# Designing a minibinder against an anchovy NLRP1-like protein

The target is NACHT, LRR and PYD domains-containing protein 1-like, from Engraulis encrasicolus.

Target sequence: METDQQNLNRGQDNSQMVAAYLEEKKPEHIQSVTEVMPIADLLLAQRVIGQETYAKIKAATTSQNQMRLLFDGLHAAGAQGKLAFCTILHAKHPHLMQELWPAPPQ

Starting binder sequence: SSSEERERRRLRRWVRALQRRVRSLAEEYGDEEAARELRRIIAEFDASDDMSVDELIIILVRLFSIIFRVMNQ

Computed backbone of the complex, before any changes:
Amino acid sequence: METDQQNLNRGQDNSQMVAAYLEEKKPEHIQSVTEVMPIADLLLAQRVIGQETYAKIKAATTSQNQMRLLFDGLHAAGAQGKLAFCTILHAKHPHLMQELWPAPPQ
Amino acid sequence: SSSEERERRRLRRWVRALQRRVRSLAEEYGDEEAARELRRIIAEFDASDDMSVDELIIILVRLFSIIFRVMNQ
């Protein structure tokens, strides 16, 4: 088991680890995610982001700017919202999240 | 399409794996709220064998949310 290895095993540790993980991986996700709107759609449906943030993301002209705006919205979200994003991203782009969450079954 | 069908099968397997994990955690922690939420999710999941990719992802979000909450108490 790695350091902080079972991020979902300890509630307080898991909250801090999710936030720290997202901040550490933010530059990589900004560069890797090219279709942001499918993710934003789900985050809006889950009420992780509001209509104002969603509209800003939709209006942005590059995927990098869309992701930056999405991360701005996630910064304000609580741990549950950040977890929803990680889950959605892992489901849509399994290779980006393998280190934090178990890989989806094949 | 066959690509979408493969993705749906993958996500359904993941949903089933997480349902088992949530059930185990709810029992271990004696968390009746988690058990009730899981039963609702199972009922929704079992009521449809035709969920879209996005609907299955939302099921995963709900299951991970339960895990996180149970372990965050």
């Amino acid at each position: 088991m790695e350091t902080d290895q079972q991020n979902l095993n300890r509630g307080q540790d898991n909250s801090q680890m999710v936030a720290a993980y997202l901040e550490e991986k933010k530059p990589e996700h900004i560069q890797s995610v090219t279709e942001v709107m499918p993710i934003a759609d789900l985050l809006l449906a889950q009420r992780v982001i509001g209509q104002e943030t969603y509209a800003k993301i939709k209006a942005a002209t590059t995927s990098q700017n869309q992701m930056r705006l999405l991360f701005d919205g996630l910064h304000a979200a609580g741990a549950q919202g950040k977890l929803a994003f990680c889950t959605i991203l892992h489901a849509k782009h399994p290779h980006l999240m393998q280190e934090l969450w178990p890989a989806p079954p094949q | 399409s066959s690509s979408e069908e493969r993705e749906r099968r993958r996500l359904r397997r993941w949903v089933r794996a997480l349902q088992r994990r949530v059930r185990s955690l709810a029992e271990e922690y004696g968390d009746e709220e988690a058990a009730r939420e899981l039963r609702r999710i199972i009922a929704e999941f079992d009521a449809s064998d035709d969920m879209s990719v996005d609907e299955l992802i939302i099921i995963l979000v709900r299951l991970f949310s339960i895990i996180f909450r149970v372990m965050n108490q």

All structures and binding outcomes here are computed predictions, not laboratory measurements.

## Helices 1 and 3

How does the starting binder respond to W14L in helix 1 and M71L in helix 3?

It is predicted to bind more weakly. The broad ring of W14 lies against target H90, A91, P104 and P105, whereas leucine reaches only P104. Binder position 71 loses target N9, and binder F68 and N72 lose target S15. Reduced surface coverage is a plausible cause, though either substitution could be responsible.

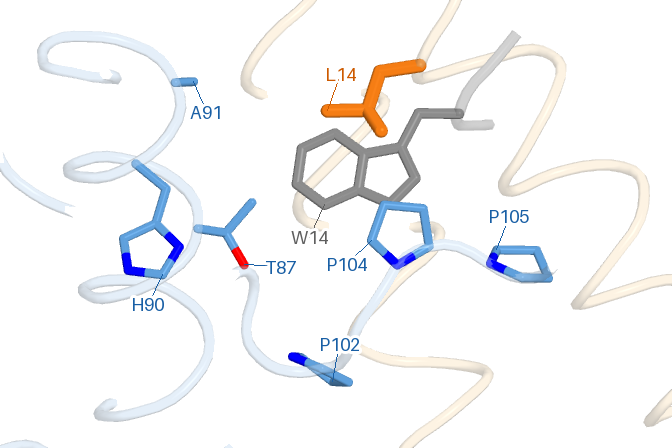
W14L near target H90, A91, P104 and P105, with the old side chain gray, the new one orange and target residues blue. The close-ups each come from a single predicted structure, whose polar contacts are dashed; a bond that most other predictions lack is treated as absent in the text.

What happens with S3A in helix 1 and F64R in helix 3?

Predicted affinity is higher, and both substitutions enter the parent sequence, on which the next design is built. Position 3 makes no lasting target contact as either residue. R64 keeps the phenylalanine's contacts with target L83, T87 and W101, as arginine's long hydrocarbon stem can stand in for a nonpolar group. These unchanged contacts do not explain the gain.

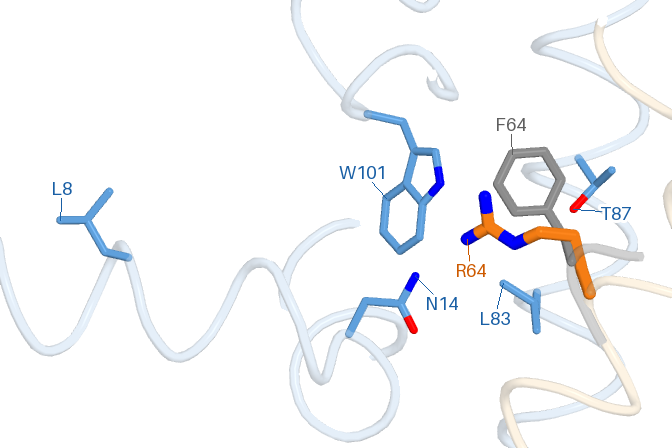
F64R beside target L83, T87 and W101.

What is the effect of pairing R21F in helix 1 with I57V in helix 3?

The pair is predicted to destabilize the complex greatly, and the binder can no longer be placed reliably. In the parent sequence, R21 only grazes target Q12, while I57 nestles among target L42, I88, A91 and K92. The smaller valine may underfill that site, or phenylalanine may suit position 21 poorly.

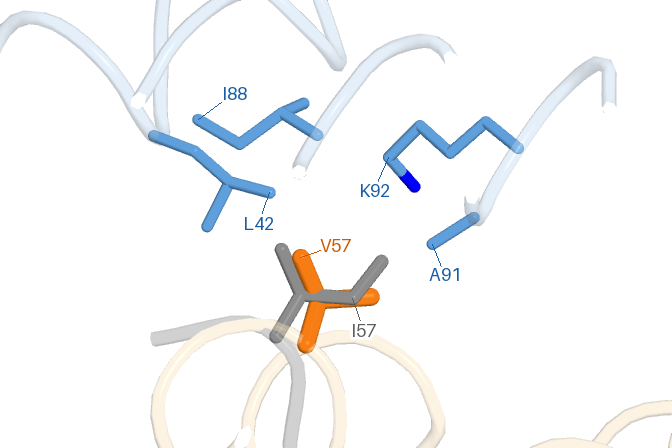
I57V among target L42, I88, A91 and K92.

How does V61N, in the middle of helix 3, fare alone?

It is predicted to weaken binding. V61 rests against target A84, T87 and I88. Asparagine keeps the first two and hydrogen bonds to target Q46 but loses I88, while binder R64 gains a hydrogen bond to target T87. The new bonds apparently do not repay the cost of placing a polar amide on a largely nonpolar patch.

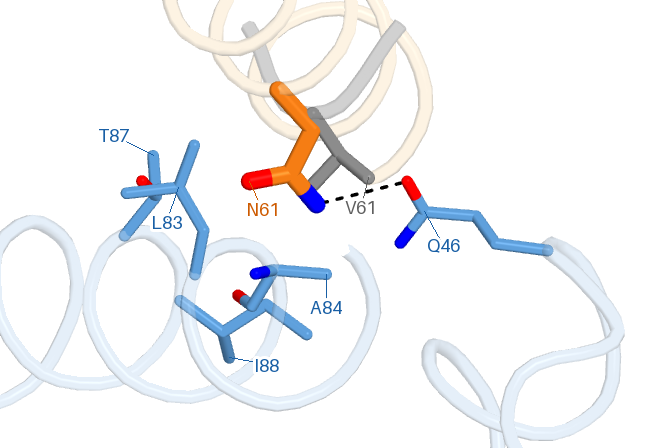
V61N with target Q46, A84, T87 and I88.

What does V53A in helix 3 do?

It is predicted to stabilize the complex and joins the parent sequence. Neither valine nor alanine touches the target consistently here, so the contacts offer no explanation. Alanine favors helices more than the β-branched valine does, which suggests a benefit to the binder's own fold.

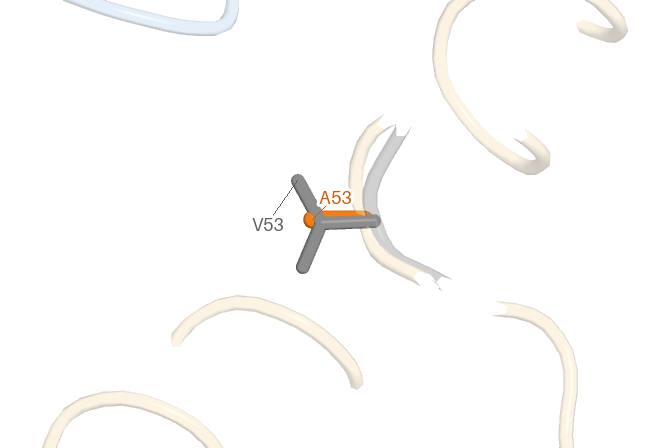
V53A, with no target residue near enough to be drawn.

## The helix 3 face and the helix 1 flank

What follows from L11I in helix 1 together with F68E in helix 3?

Predicted affinity is far lower, and no dependable bound arrangement emerges. L11 only brushes target A91, but F68 is surrounded by target N14, S15, A79, Q80 and L83. Putting a charged carboxylate in place of that ring is a likely cost, although a contribution from L11I cannot be excluded.

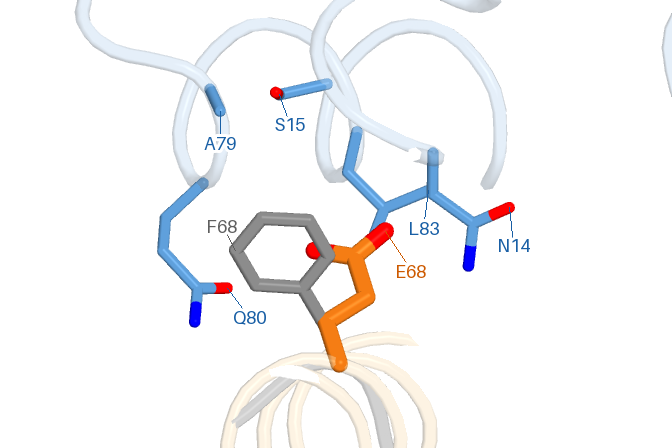
F68E laid onto the parent's pose, with target N14, S15, A79, Q80 and L83.

How does helix 3 respond to two threonines, I58T and F68T?

The design is predicted to bind more weakly. I58 lies against target L42 and Q46, whereas T58 only hydrogen bonds to Q46. T68 keeps target S15 and L83 and bonds to the target's D13 backbone, but gives up N14, A79 and Q80. The binder shifts, its V61 leaves target I88, and its R21 and E28 form salt bridges with target D13 and R10, respectively. The added polar contacts seem unable to replace the lost packing.

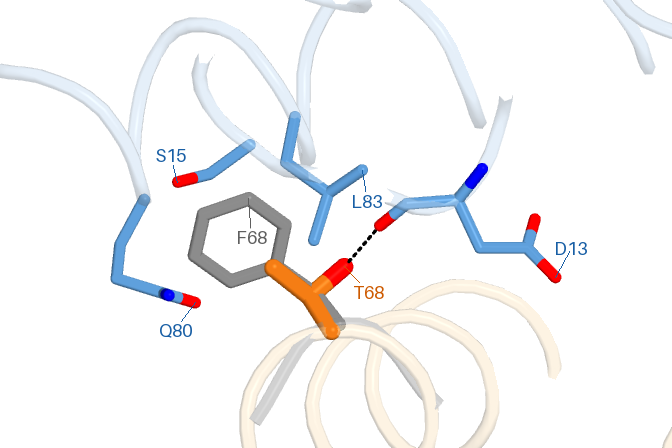
F68T near target D13, S15, Q80 and L83, with the old binder laid onto the new pose.

What about I58H with S65E, both in helix 3?

Together they are predicted to be deleterious. H58 retains target Q46 but loses L42, a natural partner for an aliphatic side chain. The hydrogen bond from S65 to target Q80 gives way to glancing contacts between E65 and target Q80 and L83, and binder V61 loses target I88. Either substitution could account for the decline.

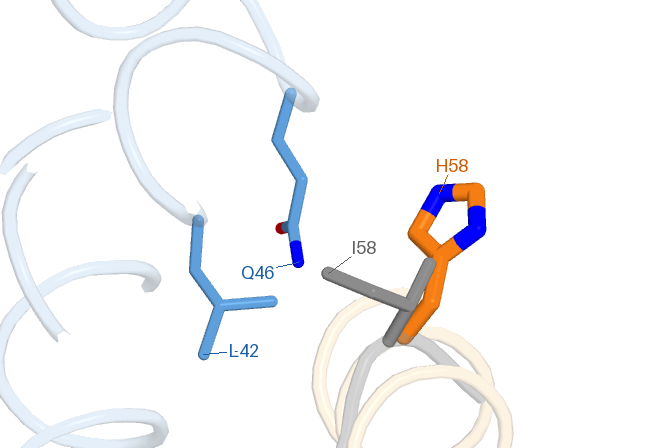
I58H beside target L42 and Q46.

How do R10E in helix 1 and R69K in helix 3 affect the complex?

They are predicted to destabilize it. R10 hydrogen bonds to the backbone of target A91, while glutamate, which cannot donate such a bond, finds no stable partner. Position 69 skims target Q80 as either residue. The contacts point toward R10E, without isolating it.

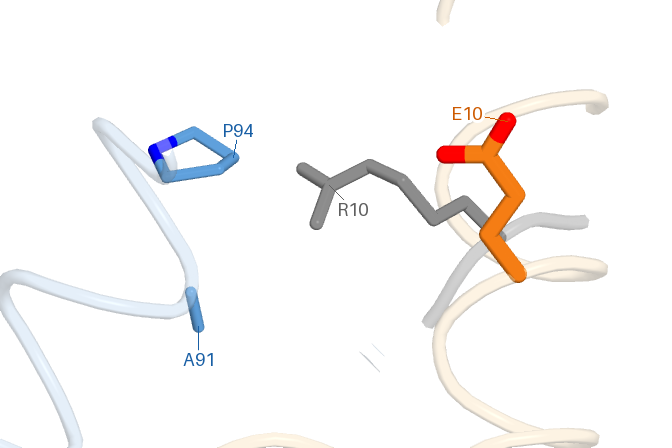
R10E near target A91 and P94.

What results when W14L and I58T are combined?

Predicted affinity is lower. In the parent sequence W14 meets target H90, A91, W101 and P104, and L14 holds none of them steadily. T58 makes only marginal contact with target L42 and Q46, against which isoleucine sits firmly. Each helix gives up nonpolar contact, which probably underlies the result.

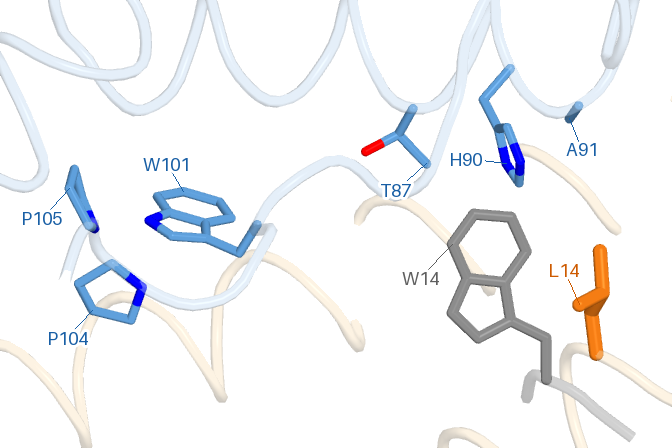
W14L with target H90, A91, W101 and P104.

What does F68T do by itself?

It is predicted to weaken binding, even with I58 intact. T68 again hydrogen bonds to the backbone of target D13 and touches target S15 and L83, while losing N14, A79 and Q80. Binder R10 picks up target P105 and Q106. Threonine appears too small to cover the surface that the ring occupies.

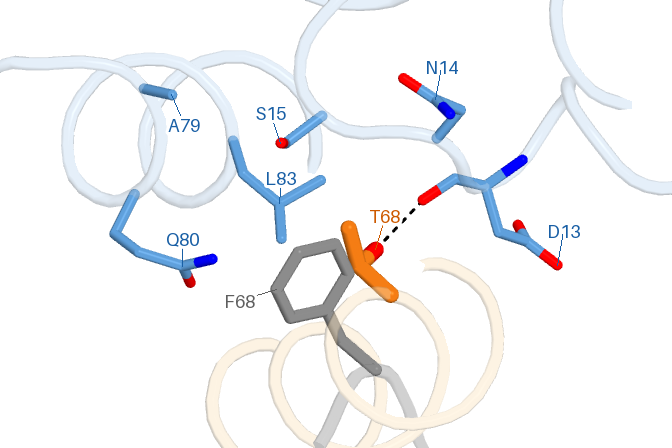
F68T among target D13, N14, S15, A79, Q80 and L83.

And what of F68R, a long, charged side chain at the same position?

This design is predicted to bind far more weakly. R68 abandons all of the phenylalanine's partners for a salt bridge with target E24. The binder moves, separating its I58 from target Q46 and its V61 from target I88, although its R10 gains target P94. The salt bridge seems a poor exchange for a filled site: arginine preserves the ring's contacts at position 64, but not here.

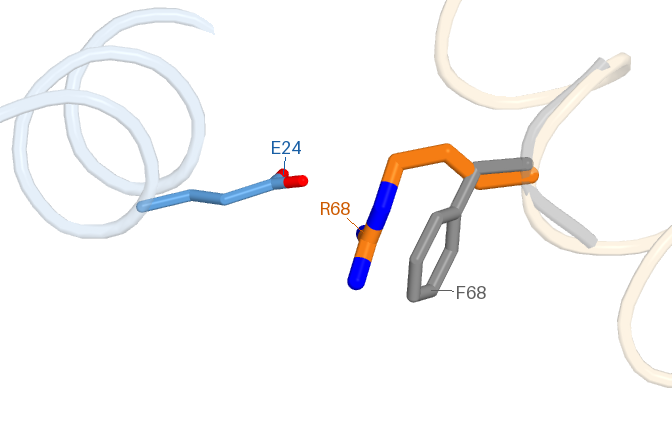
F68R and target E24, with the old binder laid onto the new pose.

## The binder's framework and the surface around target H90

What comes of L18A in helix 1 with S48N in a loop?

Predicted affinity is far higher, and both substitutions pass into the parent sequence. Neither position has a persistent target contact before or after, but the binder settles differently. Its W14 gains target P94, its L60 meets target T87, and its R64 hydrogen bonds to target H90, while its V61 loses target I88. The effect is presumably indirect, perhaps through altered packing of the binder's helices, and cannot be assigned to one substitution.

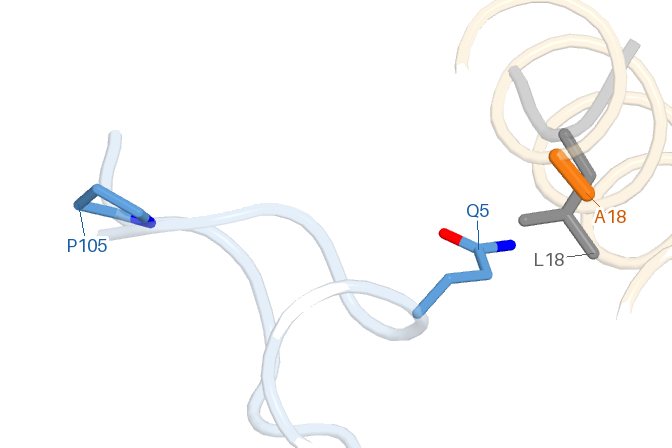
L18A with target Q5 and P105.

How does W14L alone fare in this parent sequence?

It is predicted to be deleterious. W14 spans target H90, A91 and P94, but leucine keeps only H90. The binder repositions, and although its R10 reaches target P94, its R64 loses both target T87 and the hydrogen bond to target H90. This design isolates W14L and suggests that the large indole helps hold both helices in position.

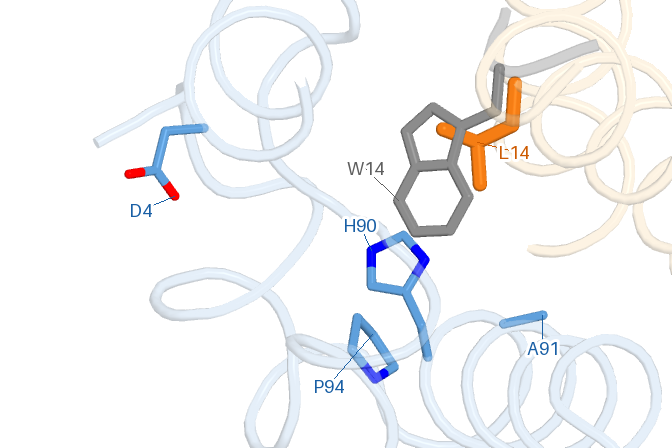
W14L beside target H90, A91 and P94.

## The edges of the interface

What happens with R10H in helix 1 and N72D near the end of helix 3?

The pair is predicted to weaken binding. The shorter histidine loses arginine's hydrogen bond to the backbone of target A91. D72 bonds to the backbone of target N14, a residue that N72 only grazes. As the binder shifts, its R64 gains a salt bridge with target E99 and its W14 leaves target P94. The losses along helix 1 may outweigh the new polar contacts.

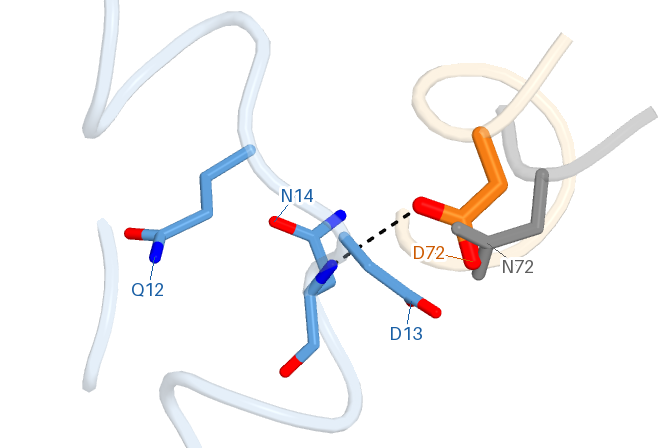
N72D near target Q12, D13 and N14.

How do R69N and M71L, late in helix 3, compare with the parent sequence?

They are predicted to be roughly neutral and are not carried forward. N69 turns a faint contact with target Q80 into a hydrogen bond, and L71 rests on target D13 where methionine brushes target N14. This edge appears tolerant, with closer contacts bringing no clear net benefit.

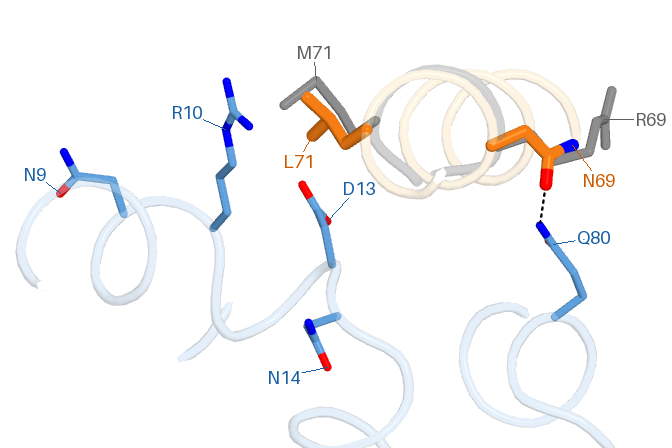
M71L and R69N with target D13, N14 and Q80.

## Around target L83, T87 and A91

What is the effect of R10K in helix 1 with L60M in helix 3?

The predicted complex is strongly destabilized, leaving the binder's placement uncertain. In the parent sequence, R10 bonds to the backbone of target A91 and L60 sits against target T87. Lysine keeps the charge but lacks arginine's reach and bonding geometry, while methionine is longer and more flexible than leucine. Either difference might matter, conservative as both substitutions look.

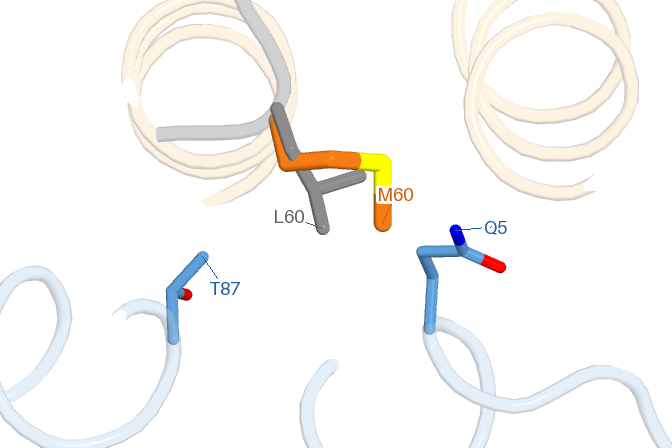
L60M laid onto the parent's pose, with target Q5 and T87.

What do R64E and F68Y do together in helix 3?

They lower predicted affinity. E64 touches target L83 but loses arginine's contacts with target T87 and W101 and its hydrogen bond to H90. Y68 keeps the phenylalanine's partners except target N14. Binder V61 regains target I88, but binder W14 and L60 lose target P94 and T87, respectively. The charge reversal looks more disruptive, though the two effects are not separated.

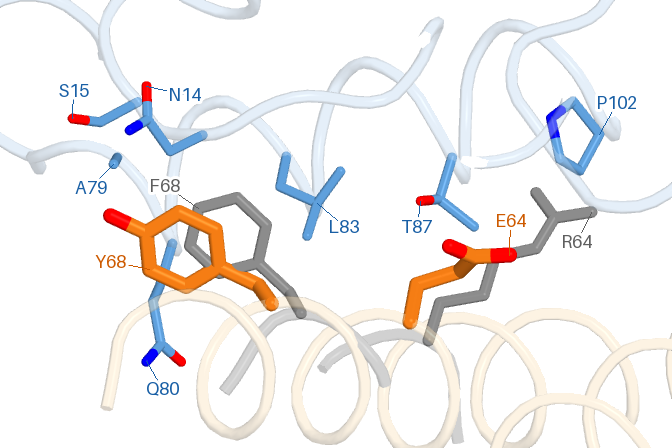
F68Y and R64E with target N14, S15, A79, Q80, L83 and T87.

How does L60I, an exchange of isomers in helix 3, turn out?

It is predicted to weaken binding greatly. I60 still touches target T87, but the binder shifts: its W14 loses target P94, and its R64 hydrogen bonds to target T87 instead of H90. Branching closer to the backbone may disturb the arrangement that accompanies L18A and S48N, so keeping a local contact need not preserve the wider interface.

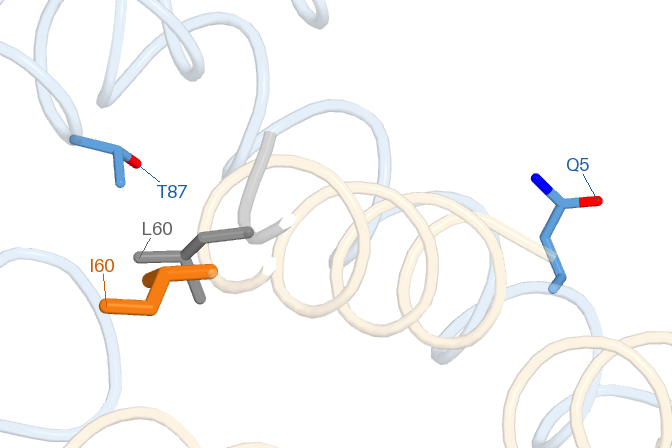
L60I beside target Q5 and T87.

## The whole interface

The best design carries S3A, L18A, S48N, V53A and F64R. It is predicted to bind far more tightly than the starting binder, with a confidently modelled interface.

Final binder sequence: SSAEERERRRLRRWVRAAQRRVRSLAEEYGDEEAARELRRIIAEFDANDDMSADELIIILVRLRSIIFRVMNQ

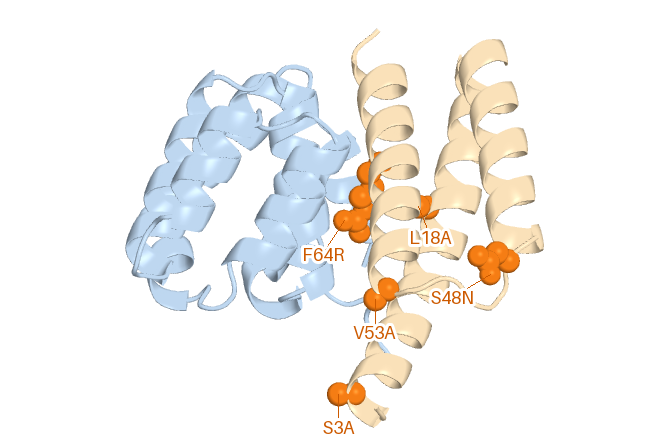
The final complex, with the target pale blue, the binder pale orange and side chains that differ from the start as orange spheres.

The predictions favor a largely nonpolar face on binder helix 3. F68 supplies an aromatic ring for the site around target S15, A79 and L83, and V61 a small nonpolar group for target A84 and T87. Position 60, also against target T87, favors leucine's particular shape. Isoleucines at 57 and 58 cover target L42 and its neighbors, although their evidence comes only from paired substitutions. On helix 1, the large W14 ring is favored across target H90, A91 and P94.

Polar contacts border this packing: binder R10 with the target A91 backbone, binder R64 with target H90, and binder S65 with target Q80, each varied only alongside another substitution. The salt bridge from binder D54 to target K92 is present but untested.

The predictions disfavor shrinking W14, making position 68 small or charged, putting asparagine at 61 or isoleucine at 60, and generally trading packing for new hydrogen bonds or salt bridges. They favor keeping these anchors while exploring the framework behind them, since every predicted gain includes a substitution at a position with no lasting target contact.